# Shaping an antibody against a CheY-like chemotaxis protein

An isoleucine beside a proline in a surface loop marks this site on a CheY-like chemotaxis protein from Flavobacteriales. The binder is an antibody Fv, numbered sequentially along each chain shown. All structures and binding effects are computed rather than measured, and may be mistaken.

Target sequence: MSYHRILQIDDDSDDCELFLEALEAVSTVNYTAIYNPIEALRKLLQKEIEPDIIFLDLNMPIMSGIEFLTEIKKDIKLREIPIIIYSTSQLEDIIREAKEYGAQDFISKPNNFNELKNILKQYVVAD

Starting antibody: VH: QVQLVQSGAEVKKPGASVKVSCKAFGYTFTEYSMHWVRQAPGQGLEWVGWIYPELDIINYAQKFQGRVTMTRDTSISTAYMELSRLRSDDTAVYYCARAGDDYNPFDIWGQGTMVTVSS VL: DIQMTQSPSSVSASVGDRVTIACRASESIKNYLNWYQQRPGKAPQLLIYAASNLHSGVPSRFSGSGSGTDFTLTINSLQPEDFATYYCQQGRSSPFTFGGGTKLEIK

Predicted structure:
């Protein structure tokens, strides 16, 4: 499936900038970054943004990605949006927890730009 | 002018419940998280849980899970904490505190509500 | 849960002294460390947020430093009103835990 409206929720602006650069190198899809998970949840619930896929960091201050997953899955429409964890974490119990809370997939942030581009092609480039 | 005003002191018997209120003045109640912190006599501060009023987001410290309920009424800018099945070691001053953005500093505190649980 | 350890648990000092209080987190909290002052019978008051930023109205004799796991509150030239209990608190991850407190007493 090819996605067209990407939301990234990540408090690290450098990671968001790199993600966007890689995304623009492989696609022309719509992209929004939100650094504050509570702001993201508010905008989603109020339909100010309507992504068809979300890339979510886990290690965010104030509200973790797991806490965000818990909240978004309470809403009958929002819980249908695929959520891809995109995080530096590699801990097995954290990965398991994220999937138990309804994440569709878990991606450890890659350490090079070409790897990131290849990962993103899987979501935004149609066969 | 920003302030949090809590309900008055309570005396309860073991097994009862208590509900403490915290009314916000001078700021937009729904834009900030509200935390509950307790302090037993002569002891330190213990975080009980939090609520984000706009979205009804709630999280409790594990110690209180199953005994505490946090609610709010946004029409009167008031947060509530109810603690059930009280026991003598629940005797404490209970504070509400607003958290500021970004680093979760508790920048405004209520005056505290003394809850005494005795046989 | 992130454990916050303060030291010392109490300190005696005189007006004019310099006092340092340490706070250690059991895992990195970056700079998400806040300091509070509590006078007897009163609610706590925010002193410092984000490890080193003075809250509005806090005198410049208070300063905070540190990042990661190790943090310090420093009070230069103690004043009579500074004799109170001090708490650190981590604001990074729920539960937003406090240190055990440091009671600063007049010598």
């Amino acid at each position: 499936m090819s996605y067209h409206r990407i939301l990234q929720i990540d408090d690290d602006s450098d990671d968001c900038e790199l993600f966007l650069e890689a995304l623009e190198a492989v696609s022309t899809v719509n992209y929004t970054a939100i650094y504050n998970p509570i702001e993201a949840l508010r905008k989603l619930l109020q339909k100010e943004i309507e992504p068809d896929i979300i890339f979510l960091d886990l290690n965010m201050p104030i509200m973790s990605g797991i806490e965000f997953l818990t909240e978004i899955k309470k809403d009958i429409k929002l819980r249908e949006i695929p959520i891809i964890i995109y995080s530096t974490s590699q801990l097995e119990d954290i990965i398991r927890e994220a999937k138990e809370y309804g994440a569709q997939d878990f991606i450890s942030k890659p350490n090079n730009f070409n790897e990131l581009k290849n990962i993103l092609k899987q979501y935004v480039v149609a066969d | 002018q920003v302030q949090l005003v809590q309900s008055g002191a309570e005396v309860k018997k073991p097994g009862a419940s208590v509900k403490v209120s915290c009314k916000a003045f001078g700021y937009t109640f729904t834009e900030y998280s509200m935390h509950w912190v307790r302090q037993a006599p002569g002891q330190g501060l213990e975080w009980v849980g939090w609520i984000y009023p706009e979205l009804d987001i709630i999280n409790y410290a594990q110690k209180f899970q199953g005994r505490v309920t946090m609610t709010r009424d946004t029409s009167i800018s008031t947060a509530y904490m109810e603690l059930s099945r009280l026991r003598s070691d629940d005797t404490a001053v209970y504070y509400c505190a607003r958290a500021g953005d970004d680093y979760n500093p508790f920048d405004i505190w209520g005056q505290g509500t003394m809850v005494t649980v005795s046989s | 849960d992130i454990q916050m350890t303060q030291s010392p648990s109490s300190v005696s000092a005189s007006v004019g002294d310099r006092v340092t209080i340490a706070c250690r987190a059991s895992e990195s909290i970056k700079n998400y460390l806040n300091w509070y002052q509590q006078r007897p019978g009163k609610a706590p008051q925010l002193l410092i947020y984000a490890a080193s930023n003075l809250h509005s109205g806090v005198p410049s004799r208070f300063s905070g430093s540190g990042s990661g796991t190790d943090f310090t509150l420093t009070i230069n030239s103690l004043q009579p009103e500074d004799f109170a209990t001090y708490y650190c608190q981590q604001g990074r991850s729920s539960p937003f835990t406090f240190g055990g407190g440091t009671k600063l007493e007049i010598k």

Each design is compared with its parent, the best design so far.

## Around the target's isoleucine loop

Does binding rise after heavy-chain Trp50Tyr and Ile57Leu with light-chain Phe96Leu? In the parent, Trp50 grazes target Ile38 and Ile62, Ile57 rests against target Met63 and Glu71, and Phe96 meets target Ile62.

No, predicted binding falls sharply, and the parent stays. No reliable bound structure emerges, so contacts cannot show which of these conservative substitutions is costly.

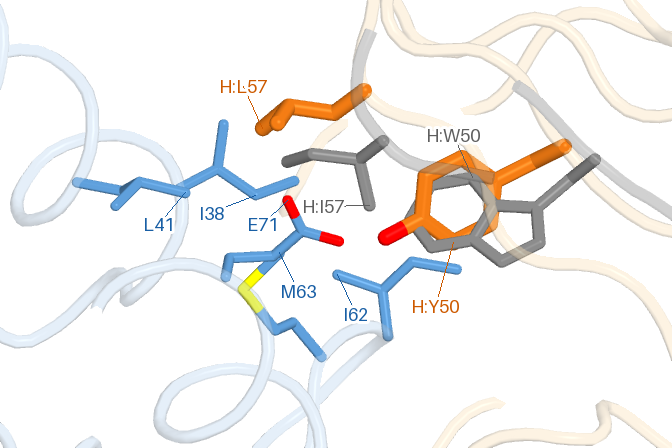
Heavy-chain Ile57Leu and Trp50Tyr near target Ile38, Ile62, Met63 and Glu71, with old side chains gray, new ones orange and target residues blue. Here and below, any dashes link polar atoms that lie close in one sampled model; a bond that most other predictions lack is treated as absent in the text.

Consider heavy-chain Ser33Thr and Asn104Phe with light-chain Ser94Val. Ser33 has no lasting contact, Asn104 lies against target Ile62, and Ser94 brushes target Glu67. Do they raise, lower or preserve binding?

They raise predicted binding greatly, and this design becomes the parent. Heavy-chain Phe104 covers target Pro61 and Ile62, light-chain Val94 meets Ile62, and heavy-chain Thr33 grazes Ile38 and Ile62. Heavy-chain Trp50 gains a hydrogen bond to the Ile62 backbone as light-chain Arg92 loses its own, and light-chain Lys30 gains a salt bridge to target Asp12. Enclosing the nonpolar loop probably helps, though no substitution earns the credit alone.

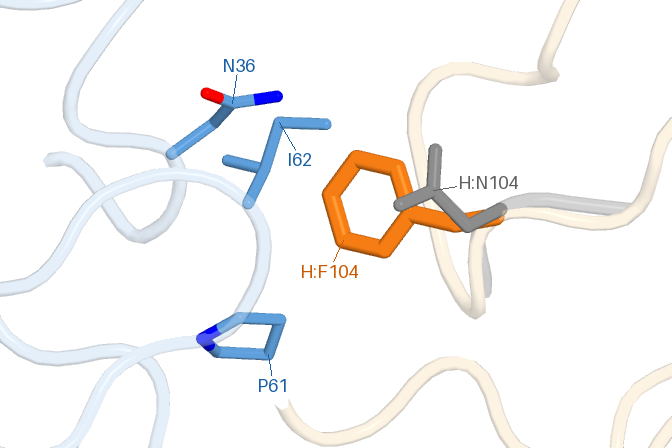
Heavy-chain Asn104Phe near target Asn36, Pro61 and Ile62, with the old binder laid onto the new pose.

Does a design with light-chain His55Gln, Arg92Lys and Phe96Tyr outperform the parent? His55 makes no steady contact, and Phe96 sits against target Ile62. Arg92 forms a salt bridge with target Asp11, hydrogen-bonds to the target's Asn59 backbone and leans on its Pro61.

No, it is predicted to underperform and is dropped. Light-chain Tyr96 bonds to the target's Ile62 backbone, but light-chain Lys92 keeps only the Asn59 bond. Lysine may lack the reach and broad charged group that let arginine span this patch.

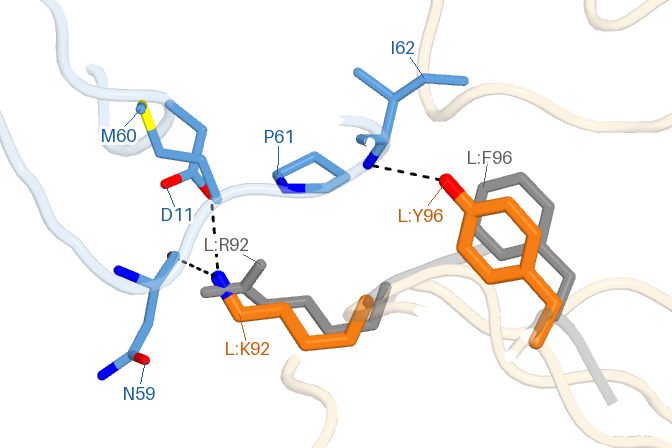
Light-chain Arg92Lys and Phe96Tyr near target Asp11, Asn59, Pro61 and Ile62.

Do heavy-chain Asn59Asp and Phe104Trp make the antibody bind better? Heavy-chain Asn59 hydrogen-bonds to target Glu67, while Phe104 covers target Pro61 and Ile62.

No, it is expected to bind worse, so the parent remains. Heavy-chain Trp104 keeps the old contacts and adds target Asn36, but heavy-chain Asp59 puts a negative charge beside Glu67. Repulsion is a plausible cause, although the larger ring may contribute.

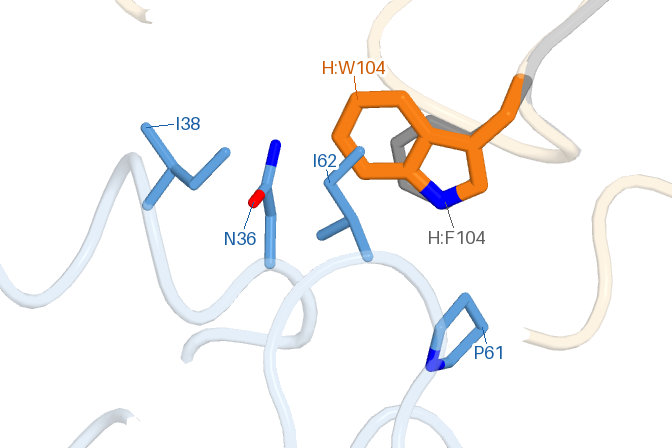
Heavy-chain Phe104Trp near target Asn36, Ile38, Pro61 and Ile62.

Is binding stronger or weaker with heavy-chain Leu55Phe and light-chain Arg92Tyr and Val94Pro? Leu55 nestles against target Leu41 and Leu45, Arg92 engages target Asp11, Asn59 and Pro61, and Val94 meets target Ile62.

Much weaker, by prediction, and nothing is kept. Heavy-chain Phe55 shifts to target Arg42, Leu45 and Gln46. Light-chain Tyr92 contacts Pro61 and bonds backbone to backbone with Ile62, which light-chain Pro94 only skims. The salt bridges to target Asp11 and Asp12 vanish, as does heavy-chain Trp50's hydrogen bond, and these losses probably outweigh the gains.

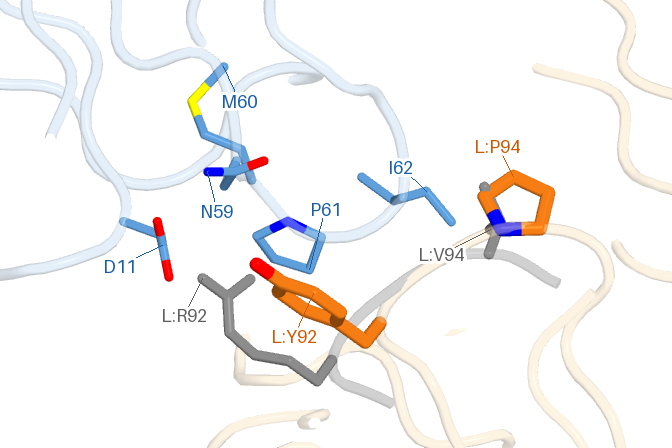
Light-chain Arg92Tyr and Val94Pro near target Asp11, Asn59, Pro61 and Ile62.

## Between CDR-H2 and CDR-L3

Does binding rise after heavy-chain Ile57Asn and light-chain Phe96Tyr? Ile57 lies against target Met63 and Glu71, and Phe96 against target Ile62.

No, computed binding falls steeply, and the parent stands. The antibody cannot be placed with confidence. One possibility is that polar asparagine poorly replaces a hydrocarbon side chain beside the methionine.

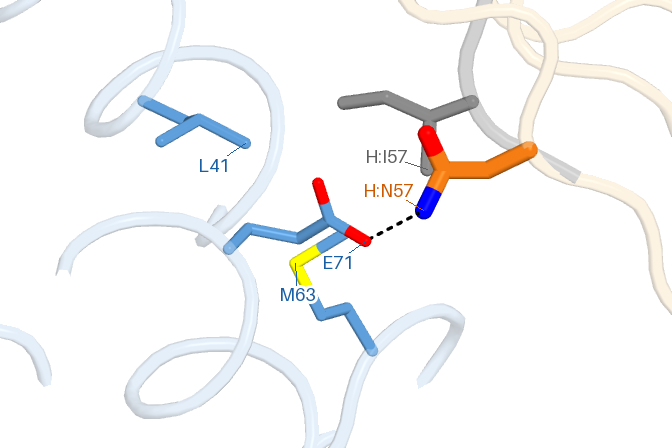
Heavy-chain Ile57Asn near target Leu41, Met63 and Glu71.

Take heavy-chain Gly100Asp and Asp101Asn with light-chain Phe96Tyr. Gly100 has no stable contact, Asp101 hydrogen-bonds through its backbone to target Asn36, and Phe96 touches target Ile62. Is binding raised, lowered or preserved?

It is raised in the prediction, and all three substitutions carry forward. Light-chain Tyr96 both presses on Ile62 and hydrogen-bonds to its backbone. In the heavy chain, Asp100 makes no steady contact, Asn101 only brushes Asn36, and Phe104 now reaches that residue. Tyrosine plausibly suits a nonpolar side chain with accessible backbone, but its effect is not isolated.

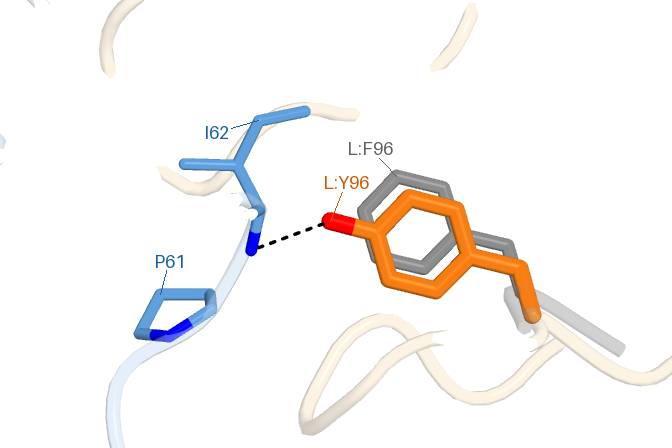
Light-chain Phe96Tyr beside target Pro61 and Ile62.

Is it fair to say that heavy-chain Trp50Val and Ile57Arg with light-chain Val94Arg outperform the parent? Trp50 contacts target Ile38 and Ile62 and bonds to the latter's backbone. Ile57 rests on target Glu71, and Val94 now skims target Ile62 and Glu67.

No, the design is predicted to underperform badly and is discarded, with no dependable complex to inspect. Valine cannot supply tryptophan's broad surface or side-chain hydrogen bond, and the arginines may be too bulky despite the nearby glutamates.

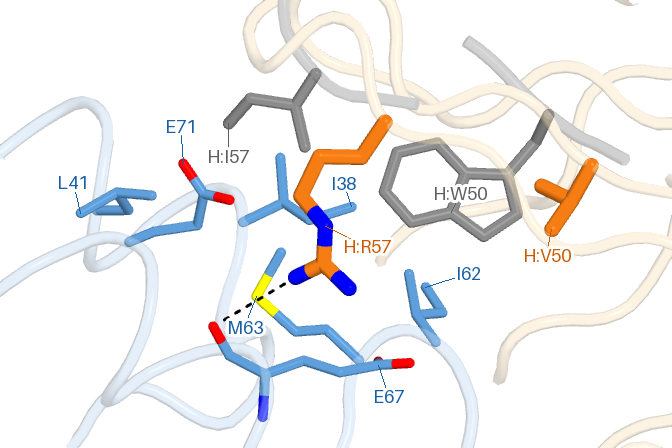
Heavy-chain Ile57Arg and Trp50Val near target Ile38, Ile62, Glu67 and Glu71.

Do heavy-chain Ile57Val and Ile58Thr improve binding? Ile57 rests on target Glu71, while Ile58 has no lasting target contact.

Yes, modelled binding goes up, making this the new parent. Heavy-chain Val57 still meets Glu71 and Thr58 gains no steady partner, so these contacts do not explain the improvement. Valine does preserve isoleucine's nonpolar, beta-branched character, unlike the other replacements tried there.

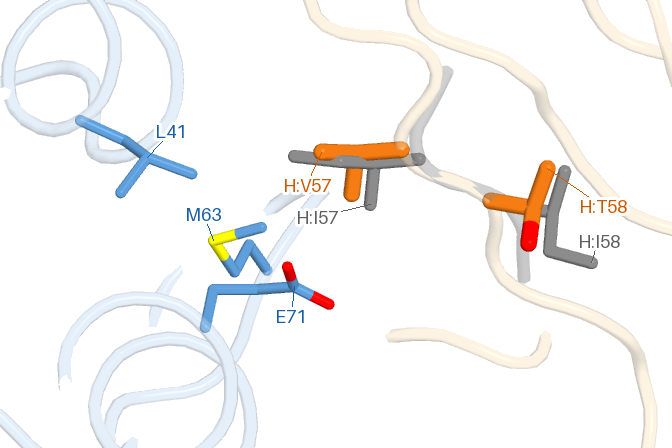
Heavy-chain Ile57Val and Ile58Thr near target Leu41, Met63 and Glu71.

## The acidic loop and the helix face

Is binding stronger or weaker with light-chain Arg92Val and Val94Tyr? Arg92 pairs with target Asp11 and lies along target Asn59, bonding to its backbone. Val94 touches target Ile62.

Far weaker, as computed, and the parent is retained. No trustworthy arrangement is found. Valine cannot answer the aspartate's charge, and tyrosine may crowd the target's loop.

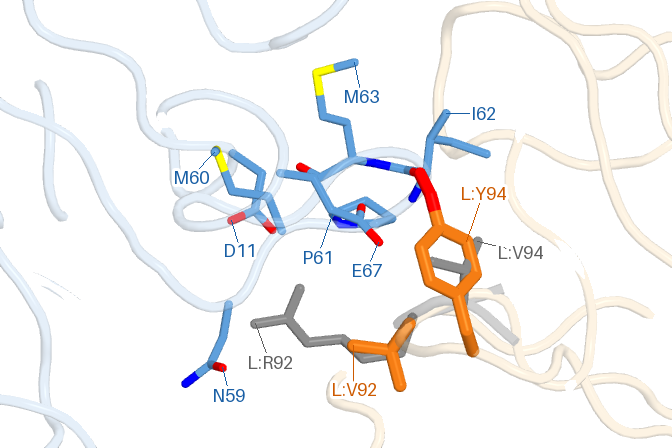
Light-chain Arg92Val and Val94Tyr near target Asp11, Asn59, Ile62 and Glu67.

Does binding rise after heavy-chain Glu54Tyr and light-chain Tyr32Met? Glu54 lies against target Arg42 and hydrogen-bonds to target Gln46. Tyr32 bonds to target Asp11 and leans on target Pro61.

No, predicted binding drops heavily, and both are rejected. The bound structure is too uncertain to read. Each substitution removes a polar group that had a partner, so either could be responsible.

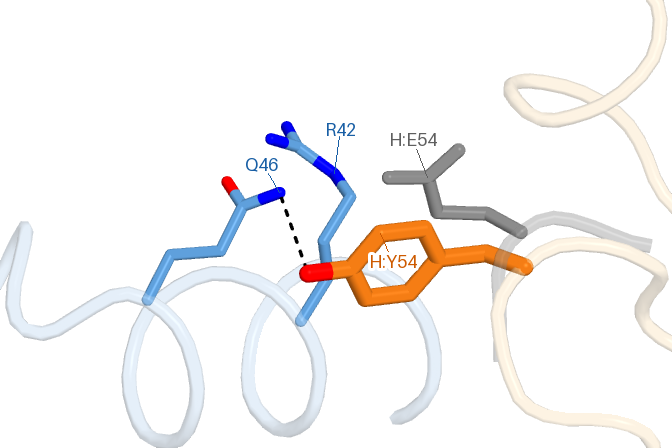
Heavy-chain Glu54Tyr beside target Arg42 and Gln46.

Consider heavy-chain Trp50Phe, Leu55Tyr and Phe104Trp. Trp50 contacts target Ile38, Ile62 and Met63 and bonds to the Ile62 backbone. Leu55 fits against target Leu41, Arg42 and Leu45, and Phe104 against target Asn36, Pro61 and Ile62. Do they raise, lower or preserve binding?

They lower expected binding greatly, leaving the parent in place. No convincing complex forms. Phenylalanine lacks tryptophan's hydrogen-bond donor, and the other two substitutions may overfill their spaces.

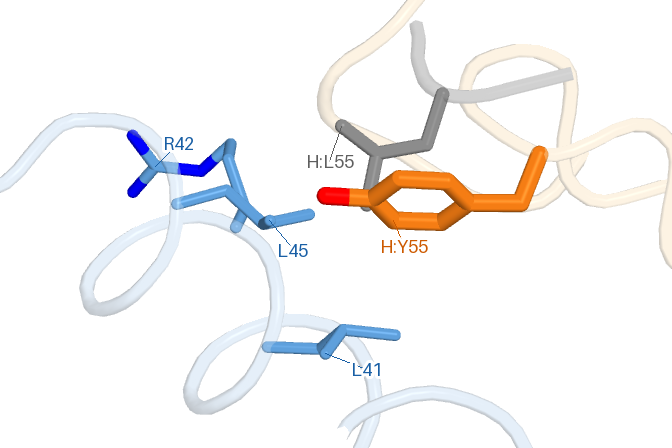
Heavy-chain Leu55Tyr near target Leu41, Arg42 and Leu45.

Does a design with heavy-chain Tyr52Met and Leu55Ile outperform the parent? Tyr52 rests on target Ile38, and Leu55 on target Leu41, Arg42 and Leu45.

No, it is predicted to fall far short and is set aside. The new side chains keep the same partners, and heavy-chain Glu54 even gains a salt bridge to Arg42, so the contacts leave the loss unexplained. Exact side-chain shape may matter along this helix.

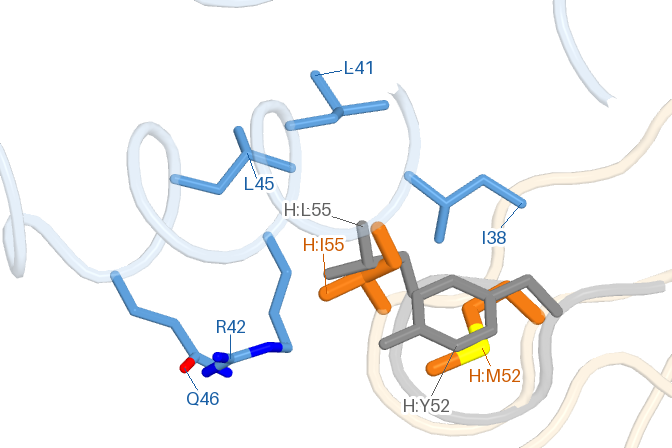
Heavy-chain Leu55Ile and Tyr52Met near target Ile38, Leu41, Arg42 and Leu45.

Do heavy-chain Leu55Phe and light-chain Lys30Gly and Val94Pro help the antibody bind? Leu55 occupies that same helix patch, Lys30 forms salt bridges with target Asp11 and Asp12, and Val94 meets target Ile62.

No, it is modelled to bind far worse, without a reliable placement, and the parent holds. Glycine removes a complementary charge, while phenylalanine and proline may disturb the fit on the helix and loop.

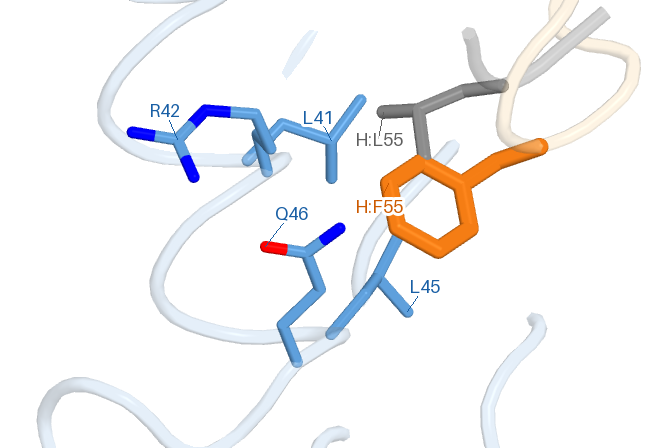
Heavy-chain Leu55Phe near target Leu41, Arg42, Leu45 and Gln46.

## The whole interface

The best design carries heavy-chain Ser33Thr, Ile57Val, Ile58Thr, Gly100Asp, Asp101Asn and Asn104Phe, with light-chain Ser94Val and Phe96Tyr. It is predicted to bind far better than the starting antibody, and its interface is modelled with confidence.

Its sequence: VH: QVQLVQSGAEVKKPGASVKVSCKAFGYTFTEYTMHWVRQAPGQGLEWVGWIYPELDVTNYAQKFQGRVTMTRDTSISTAYMELSRLRSDDTAVYYCARADNDYFPFDIWGQGTMVTVSS VL: DIQMTQSPSSVSASVGDRVTIACRASESIKNYLNWYQQRPGKAPQLLIYAASNLHSGVPSRFSGSGSGTDFTLTINSLQPEDFATYYCQQGRSVPYTFGGGTKLEIK

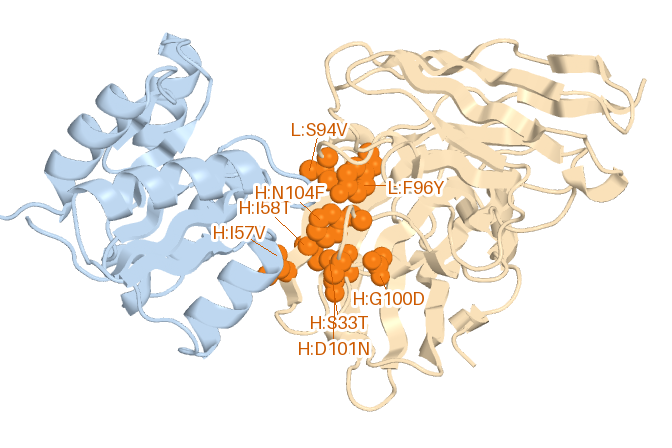
The whole final complex, with the target pale blue, the binder pale orange and side chains that differ from the start as orange spheres.

What does this target want from a binder? The predictions favor enclosing its Pro61 and Ile62 with aromatic and compact side chains: heavy-chain Phe104, Trp50 and Thr33, and light-chain Tyr96 and Val94. Trp50 and Tyr96 also offer hydrogen bonds to the loop's backbone.

Near target Asp11 and Asp12, they favor positive light-chain Lys30 and Arg92 and the hydroxyl of light-chain Tyr32. Along the helices, they favor heavy-chain Tyr52, Leu55 and Val57 for packing, with heavy-chain Glu54 and Asn59 as polar partners for target Gln46 and Glu67.

They disfavor removing those positive charges, placing an acid beside target Glu67, shrinking heavy-chain Trp50, reshaping heavy-chain Leu55, or putting proline or a large residue at light-chain position 94. Because every design changes several residues together, each single-position preference remains an inference.